The starting design is a 94-residue minibinder against a histidine triad nucleotide-binding protein from Bacillota.

Target sequence: MENCLFCKFVSGEIPVNKVFENDDFIVIRDIAPEAKNHFLVIPKKHYKFLAEMTDDDAAILARIFKKIPELKDELELENGYRIVINQGDDACQTIPHLHIHVLSGEKMGWDPSGNKAK

Starting design: SKVRHYRAAFASDLNPEERYLARFAVSQMEQVAEEQVEENEEIEEIYYEFIEGGLAEIGVKKNKKGEFVFSKSQLDAAIELYLEFLKRVEEANQ

Co-folded model of the target and the binder:
């Protein structure tokens, strides 16, 4: 937990520019964007896998999904967006803290193989 | 732009999370500088002091493509450099 990079972003131990923050989560820009806009929505509570969620974690995640569309202007969502949650090594889950990718701002290809949108 | 873009590269000893951390140090100094350089001219000078001078001081060198090459042993120092950069930017804005 204390060695988790995203926990350090949440706590402020490593400062980052936060596009949005509330009691449940932060939003930052991805450092290696896969689309015109690539945001990371990071719950403040640390867990790695969806399989680890408690009922309280699931309630927080529901609030997060409800909030994302409300950030339409901040995240440029009006023409469509893609939400991705990578789980495990085969899905390129690099940071061991649950995070939600939000991709927006351009037309994206229908390609379930990952980062190669057209 | 007054803020030049740099990329990170990696020695073979870095795992994916460590590679993310190296990219973070470089890209975040750039992003912070990009956001503030128009309001405060000192930010450009501080940025180059840290991105060029500071990384060189911790031993990070550029390859032929101009990419900063990080090894595992340099990552803690790179994060410390980033934190000091943020302090300097904050002080320059006071």
């Amino acid at each position: 937990m204390e060695n988790c990079l995203f926990c350090k972003f949440v706590s402020g131990e490593i400062p980052v520019n936060k596009v949005f923050e509330n009691d449940d989560f932060i939003v930052i820009r991805d450092i290696a964007p896969e689309a015109k806009n690539h945001f990371l929505v990071i719950p403040k509570k640390h867990y790695k896998f969806l399989a680890e969620m408690t009922d309280d974690d699931a309630a927080i995640l529901a609030r997060i999904f409800k909030k994302i569309p409300e950030l339409k202007d901040e995240l440029e969502l009006e023409n469509g967006y893609r939400i991705v949650i990578n789980q495990g090594d085969d899905a390129c889950q690099t940071i061991p803290h649950l995070h939600i990718h939000v991709l927006s701002g351009e037309k994206m290809g229908w390609d379930p193989s990952g980062n190669k949108a057209k | 732009s007054k803020v030049r873009h740099y990329r990170a590269a990696f020695a073979s000893d870095l795992n994916p999370e460590e590679r993310y951390l190296a990219r973070f140090a470089v890209s975040q100094m750039e992003q912070v500088a990009e956001e503030q350089v128009e309001e405060n001219e000192e930010i450009e000078e501080i940025y180059y002091e840290f991105i060029e001078g500071g990384l060189a001081e911790i031993g990070v060198k550029k390859n032929k493509k101009g990419e900063f090459v990080f090894s595992k042993s340099q990552l803690d120092a790179a994060i410390e450099l980033y934190l000091e950069f943020l302090k300097r930017v904050e002080e320059a804005n006071q």

All structures and binding changes here come from a computational model of the interface, and none is measured.

The binder sits on the target through two helices. On helix 1, Y20 lies against target L5, F6, I31 and I95, and F24 against target F9, I14, V16 and I31. Around them, binder P16 meets target T94, E17 meets target I95 and P96, L21 meets target L5, and R23 meets target I31. Helix 3 follows a target loop: binder I79 and Y82 touch target I14, L83 and L86 touch target P15, and Y82 also hydrogen-bonds to the backbone of that proline.

## Trial 1: positions 17 and 20

With E to T at position 17 and Y to V at position 20, the predicted interface is far worse than that of the starting design. The variant cannot be placed reliably, so its contacts are unknown. Both new side chains are short and beta-branched, and valine probably cannot span target L5, F6, I31 and I95 as tyrosine does, though either edit could contribute.

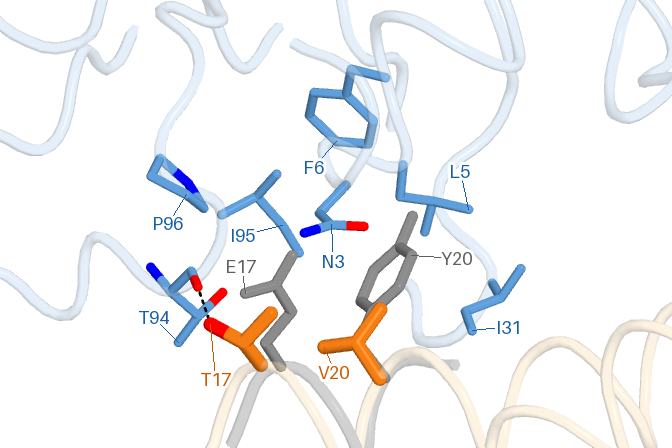
E to T at position 17 and Y to V at position 20, with old side chains gray, new ones orange and target residues blue, including L5, F6, I31, I95 and P96. Here and below, any dashes link polar atoms that lie close in one sampled model; some don't hold up in repeat predictions, and the text doesn't count them.

## Trial 2: positions 20 and 24

For Y to M at position 20 with F to M at position 24, predicted binding deteriorates relative to the current lead, still the starting design. No dependable pose emerges. Methionine keeps both sites hydrophobic, which suggests that the patch around target I31 needs the shape or rigidity of at least one ring.

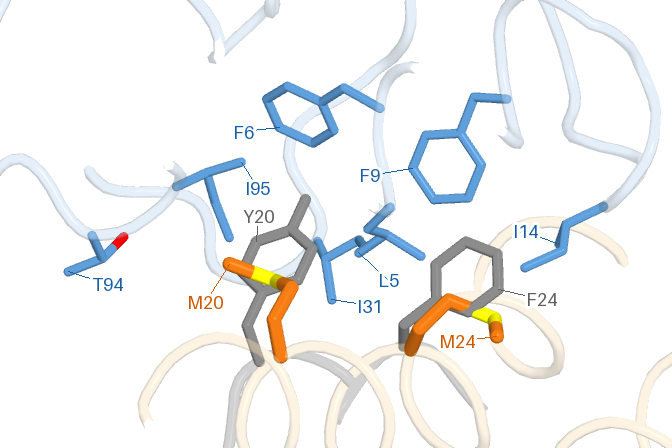
Y to M at position 20 and F to M at position 24, near target L5, F6, F9, I14, I31 and I95.

## Trial 3: position 20

Introduced alone, Y to T at position 20 is a large setback for predicted binding, and the model finds no convincing placement. This isolates binder Y20 as important. A small polar side chain presumably leaves bare the hydrophobic surface between target L5, F6, I31 and I95.

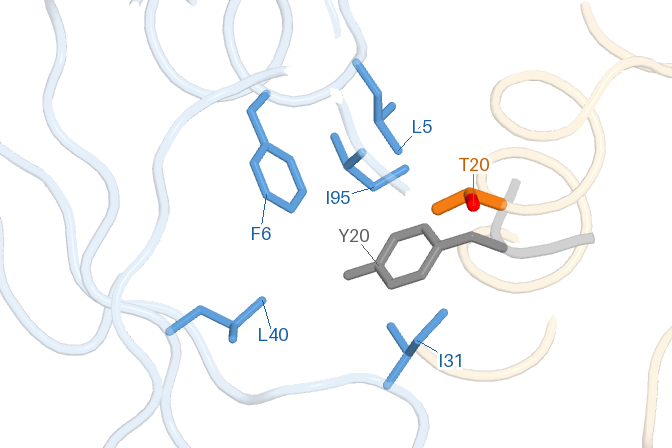
Y to T at position 20, near target L5, F6, I31, L40 and I95.

## Trial 4: position 83

It seems that L to K at position 83, placed in the current lead, is favorable to modelled binding. Lysine keeps the leucine's contact with target P15 and adds a hydrogen bond to the backbone of target E13. That plausibly explains the gain, since its carbon chain can rest on proline while its amine reaches a carbonyl. Nearby, binder Y82 gains packing against target P15, while both it and binder I79 ease off target I14. The edit is carried forward.

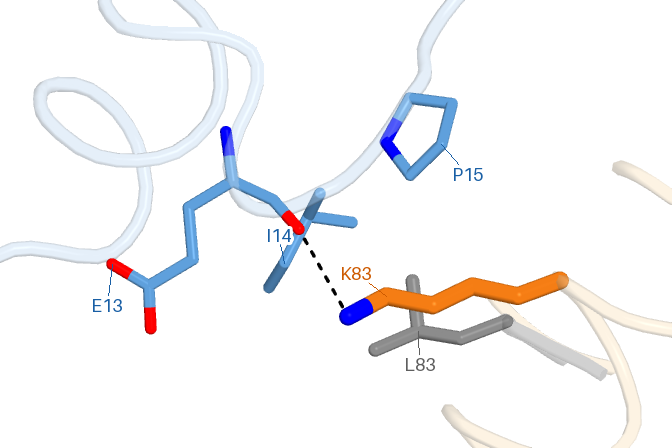
L to K at position 83, beside target E13, I14 and P15.

## Trial 5: position 82

The variant with Y to R at position 82 shows a large loss in predicted affinity. In the current lead, the tyrosine rests on target P15 and bonds to its backbone. Arginine yields no trustworthy pose; a flexible, charged side chain is probably a poor substitute for a ring on this nonpolar stretch of loop.

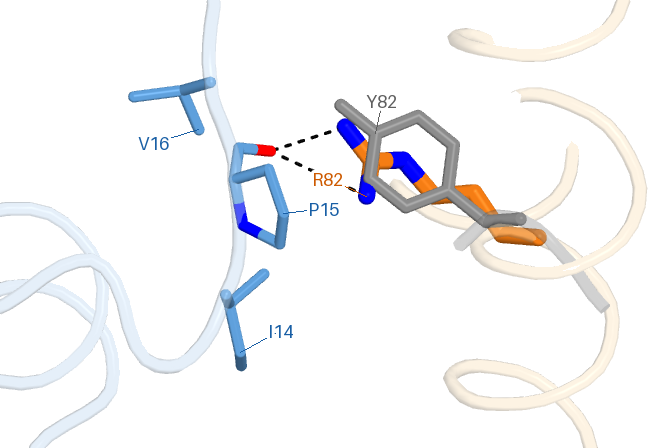
Y to R at position 82, beside target I14, P15 and V16.

## Trial 6: position 82

With Y to F at position 82, the predicted interface is about equal to that of the current lead. Phenylalanine gives up the hydrogen bond to target P15 but still lies against it, so the ring appears to matter more than the hydroxyl. The current lead keeps Y82.

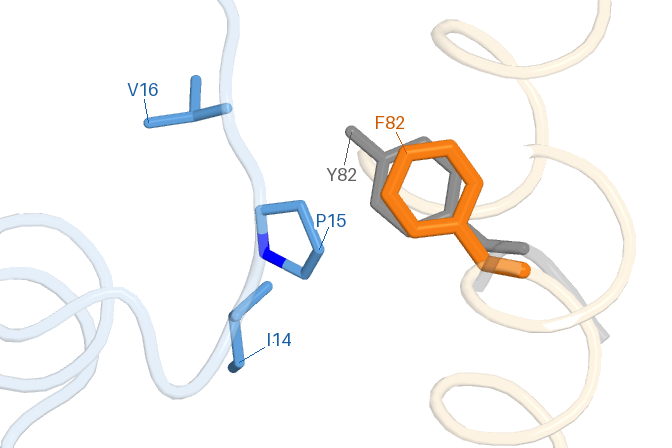
Y to F at position 82, beside target I14, P15 and V16.

## Trial 7: positions 17 and 20

For E to V at position 17 with Y to L at position 20, computed binding deteriorates. In the current lead, binder E17 bonds to the backbone of target L5 and touches target L5 and I95; valine keeps only I95. Binder Y20 reaches target L5, F6, F9, I31 and I95; leucine keeps only I31 and I95. Both positions thus let go of the target helix that carries L5, a likely cause of the loss.

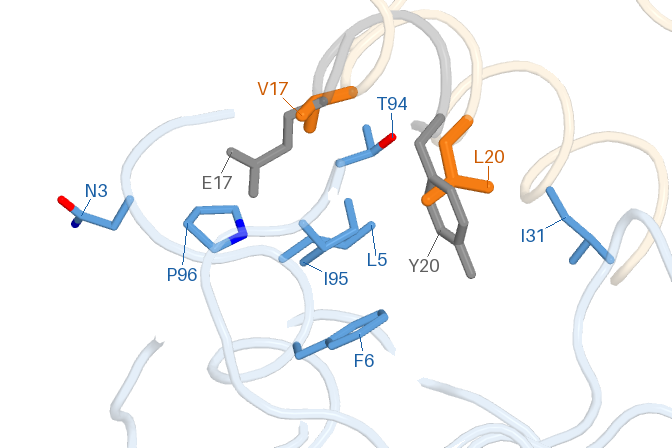
E to V at position 17 and Y to L at position 20, near target L5, F6, I31, I95 and P96.

## Trial 8: positions 17 and 20

Introduced together, E to F at position 17 and Y to F at position 20 are a large setback for predicted binding. There is no reliable pose to inspect. A ring at 17 may crowd the site and cannot offer a side-chain hydrogen bond to target L5, or the hydroxyl of binder Y20 may matter. The pair does not separate these possibilities.

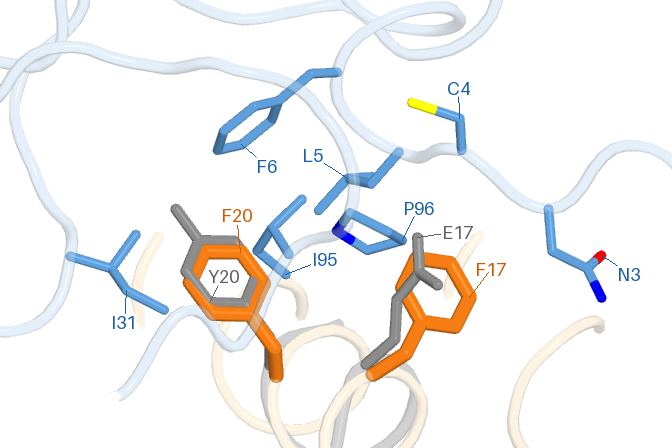
E to F at position 17 and Y to F at position 20, near target N3, L5, F6, I31 and I95.

## Trial 9: position 79

In the model, I to V at position 79 seems favorable to binding. Isoleucine only grazes target I14 in the current lead, whereas valine packs against it. Since the smaller residue makes the better contact, trimming one carbon may let helix 3 settle more comfortably on the loop. V79 joins K83 in the current lead.

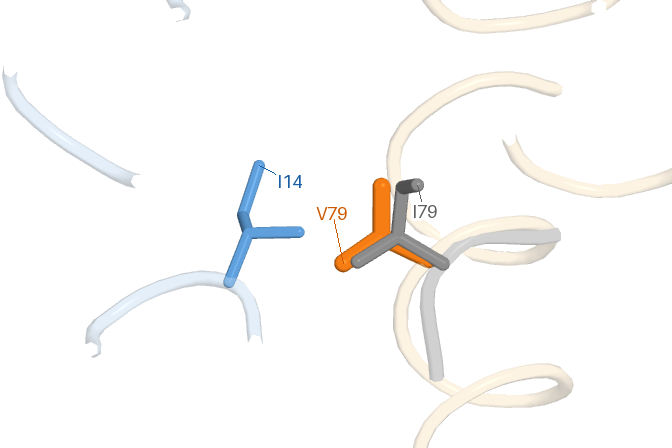
I to V at position 79, beside target I14.

## Trial 10: position 21

The variant with L to F at position 21 shows essentially no change in predicted affinity. Leucine only brushes target L5 and I14, while phenylalanine engages both and reaches target M1. Binder E17 gains target C4 and binder Y82 gains target I14, but binder F24 loses I14. These shifts may offset one another; added contacts alone do not guarantee a gain. L21 stays.

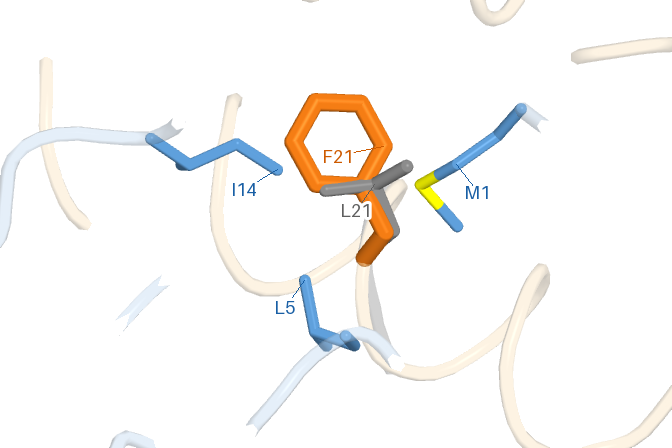
L to F at position 21, near target M1, L5 and I14.

## Trial 11: positions 16 and 27

With P to G at position 16 and S to K at position 27, the predicted interface is better than that of the current lead. Glycine largely gives up the proline's contact with target T94, while lysine lies against target I31, which serine hardly reaches. The longer side chain may extend the hydrophobic contact, or glycine may relax helix 1. Neither edit is tested alone, and both are carried forward.

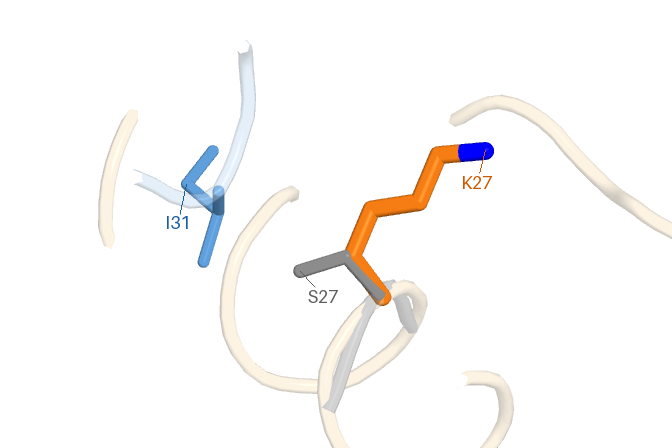
S to K at position 27, beside target I31.

## Trial 12: positions 17 and 78

For E to Q at position 17 with A to L at position 78, predicted binding improves. Glutamine keeps the bond to the backbone of target L5 and the packing against target I95 and P96, and adds a bond to the backbone of target N3. Packing against target L5 passes from position 17 to binder L21, and binder F24 loses target I14.

An amide both donates and accepts hydrogen bonds, which may suit this backbone better than a carboxylate does. Position 78 has no lasting target contact before or after, but an indirect contribution cannot be excluded. Both edits enter the current lead.

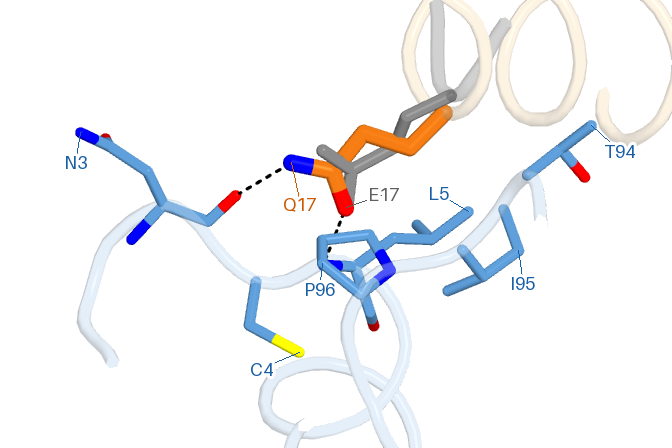
E to Q at position 17, near target N3, C4, L5, I95 and P96.

## Trial 13: positions 20 and 79

Introduced into this binder, Y to Q at position 20 and V to N at position 79 are a large setback for modelled binding, leaving no credible pose. Both put polar amides where the target is hydrophobic: L5, F6, I31 and I95 for the first, I14 for the second. Burying them without partners is probably costly, though the share of each is unknown.

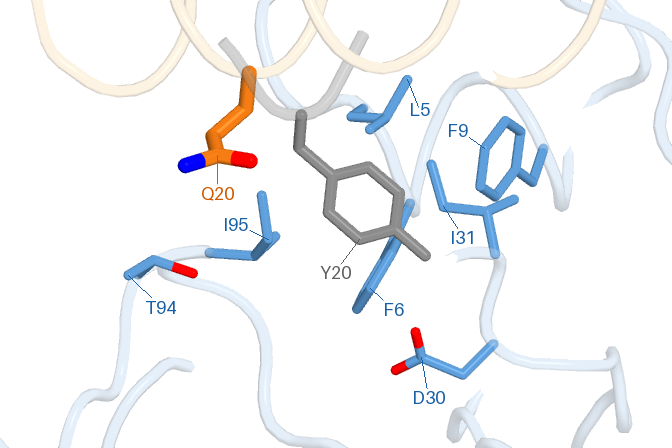
Y to Q at position 20, near target L5, F6, F9, I31 and I95.

## Trial 14: position 83

It seems that K to P at position 83 is unfavorable to predicted binding. Proline still touches target P15, but the bond to the backbone of target E13 disappears, as does the bond from binder Y82 to target P15. Besides lacking the lysine's amine, proline may distort helix 3.

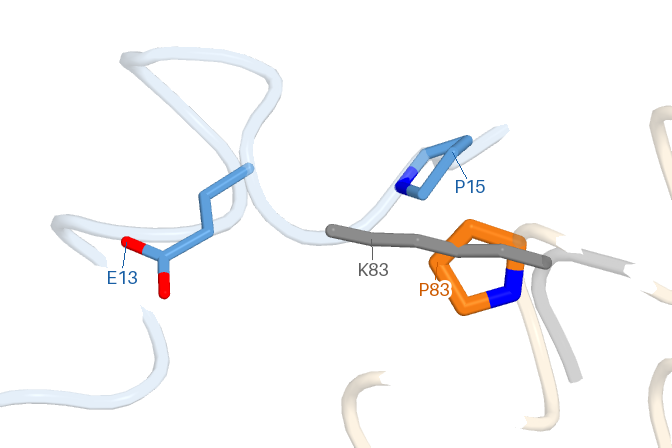
K to P at position 83, beside target E13 and P15.

## Trial 15: position 77

The variant with A to G at position 77 shows about the same computed affinity as the current lead. Neither residue makes steady contact with the target, which fits the neutral result. A77 stays.

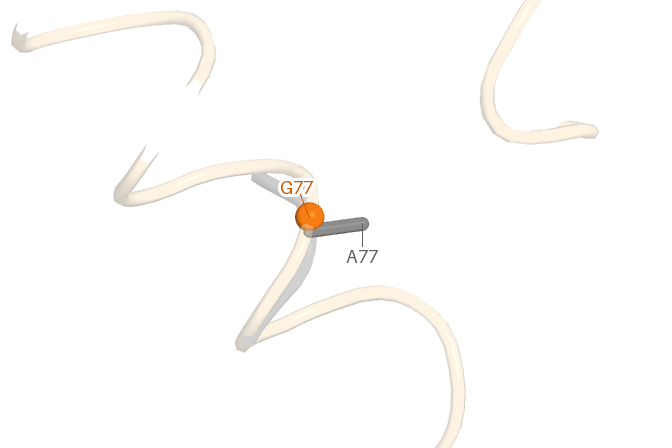
A to G at position 77, with no target residue close enough to be drawn.

## Trial 16: position 82

With Y to L at position 82, the predicted interface is far worse than that of the current lead. There, tyrosine touches target I14 and P15 and bonds to the P15 backbone; the leucine variant has no reliable placement. With phenylalanine tolerated and both leucine and arginine disfavored, the likely requirement is a flat aromatic face against the proline.

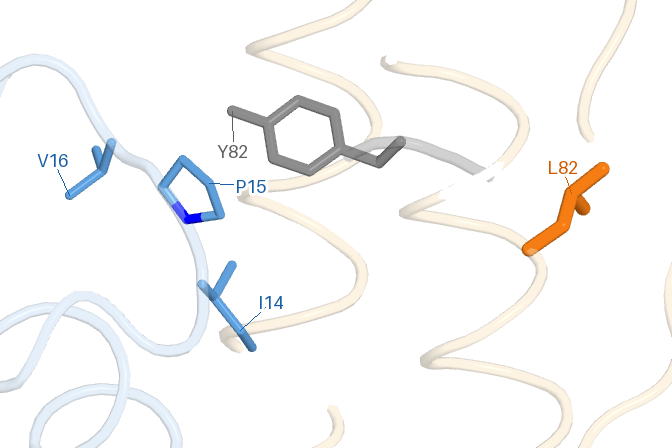
Y to L at position 82, with the variant laid onto the earlier design's pose beside target I14, P15 and V16.

## Trial 17: positions 17 and 24

For Q to T at position 17 with F to D at position 24, expected binding deteriorates sharply, and the new contacts cannot be determined. Threonine is probably too short to bridge the backbones of target N3 and L5, while aspartate puts a charge where a ring covers target F9, V16 and I31. Either could account for the loss.

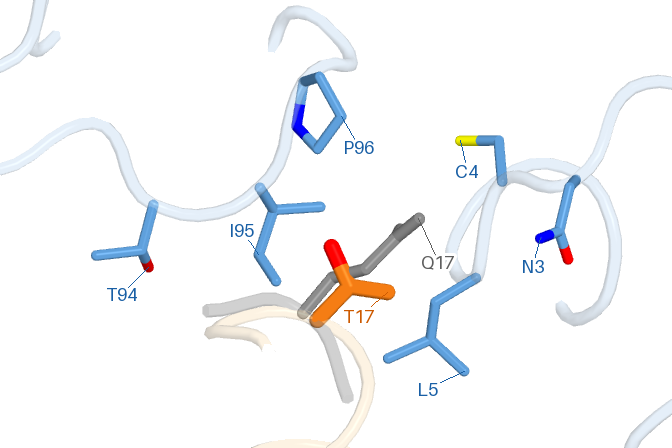
Q to T at position 17, near target N3, C4, L5, I95 and P96.

## Trial 18: position 24

Introduced into the current lead, F to W at position 24 is a setback for predicted binding. Tryptophan keeps target F9, V16 and I31 and adds target I14, but binder Y82 loses its bond to target P15. That bond looks dispensable in trial 6, so the contacts do not fully explain the result. The larger ring may strain the fit, and F24 stays.

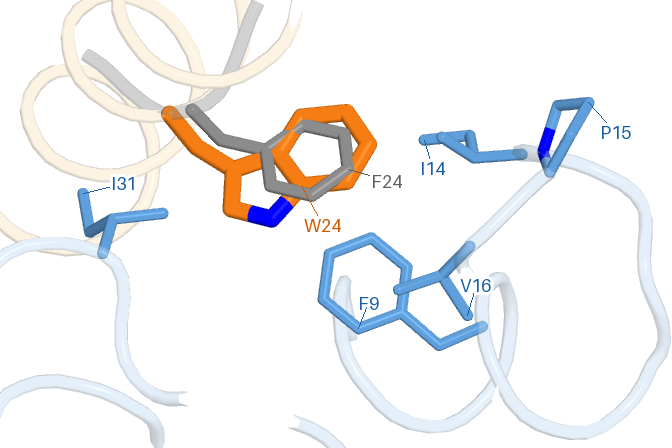
F to W at position 24, near target F9, I14, P15, V16 and I31.

## The best design and what the target wants

The best design is the one from trial 12, with predicted binding far better than that of the start. It carries P to G at position 16, E to Q at position 17, S to K at position 27, A to L at position 78, I to V at position 79 and L to K at position 83.

Final design: SKVRHYRAAFASDLNGQERYLARFAVKQMEQVAEEQVEENEEIEEIYYEFIEGGLAEIGVKKNKKGEFVFSKSQLDALVELYKEFLKRVEEANQ

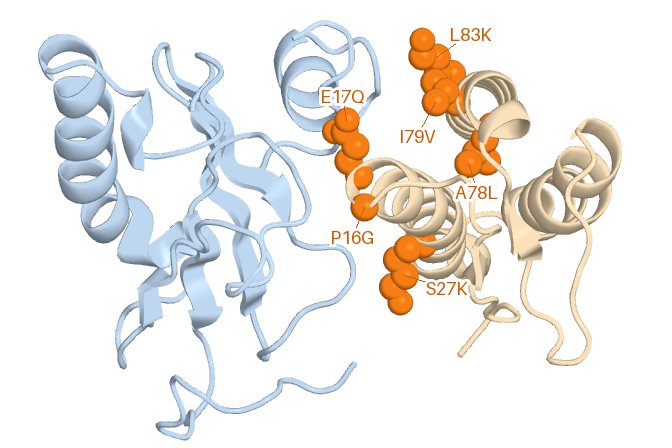
The whole final complex, with the target pale blue, the binder pale orange and the side chains that differ from the start as orange spheres.

The predictions favor a binder built around three aromatic residues: Y20 over target L5, F6, I31 and I95, F24 over target F9, V16 and I31, and Y or F at 82 against target P15. Beside them, they favor a compact valine at 79 against target I14. Binder L21, R23 and L86 add contacts with target L5, I31 and P15 respectively; position 21 tolerates phenylalanine, and the other two are untested.

At the rim, the predictions favor long polar side chains that both pack and reach target backbone: K83 to target E13, and Q17 to target N3 and L5. Support for Q17 is shared with L78, just as support for K27 against target I31 is shared with G16.

The predictions disfavor threonine at 20, tryptophan at 24, leucine or arginine at 82, and proline at 83. Paired edits also caution, less directly, against other replacements of Y20, beta-branched or aromatic residues at 17, methionine or aspartate at 24, and asparagine at 79.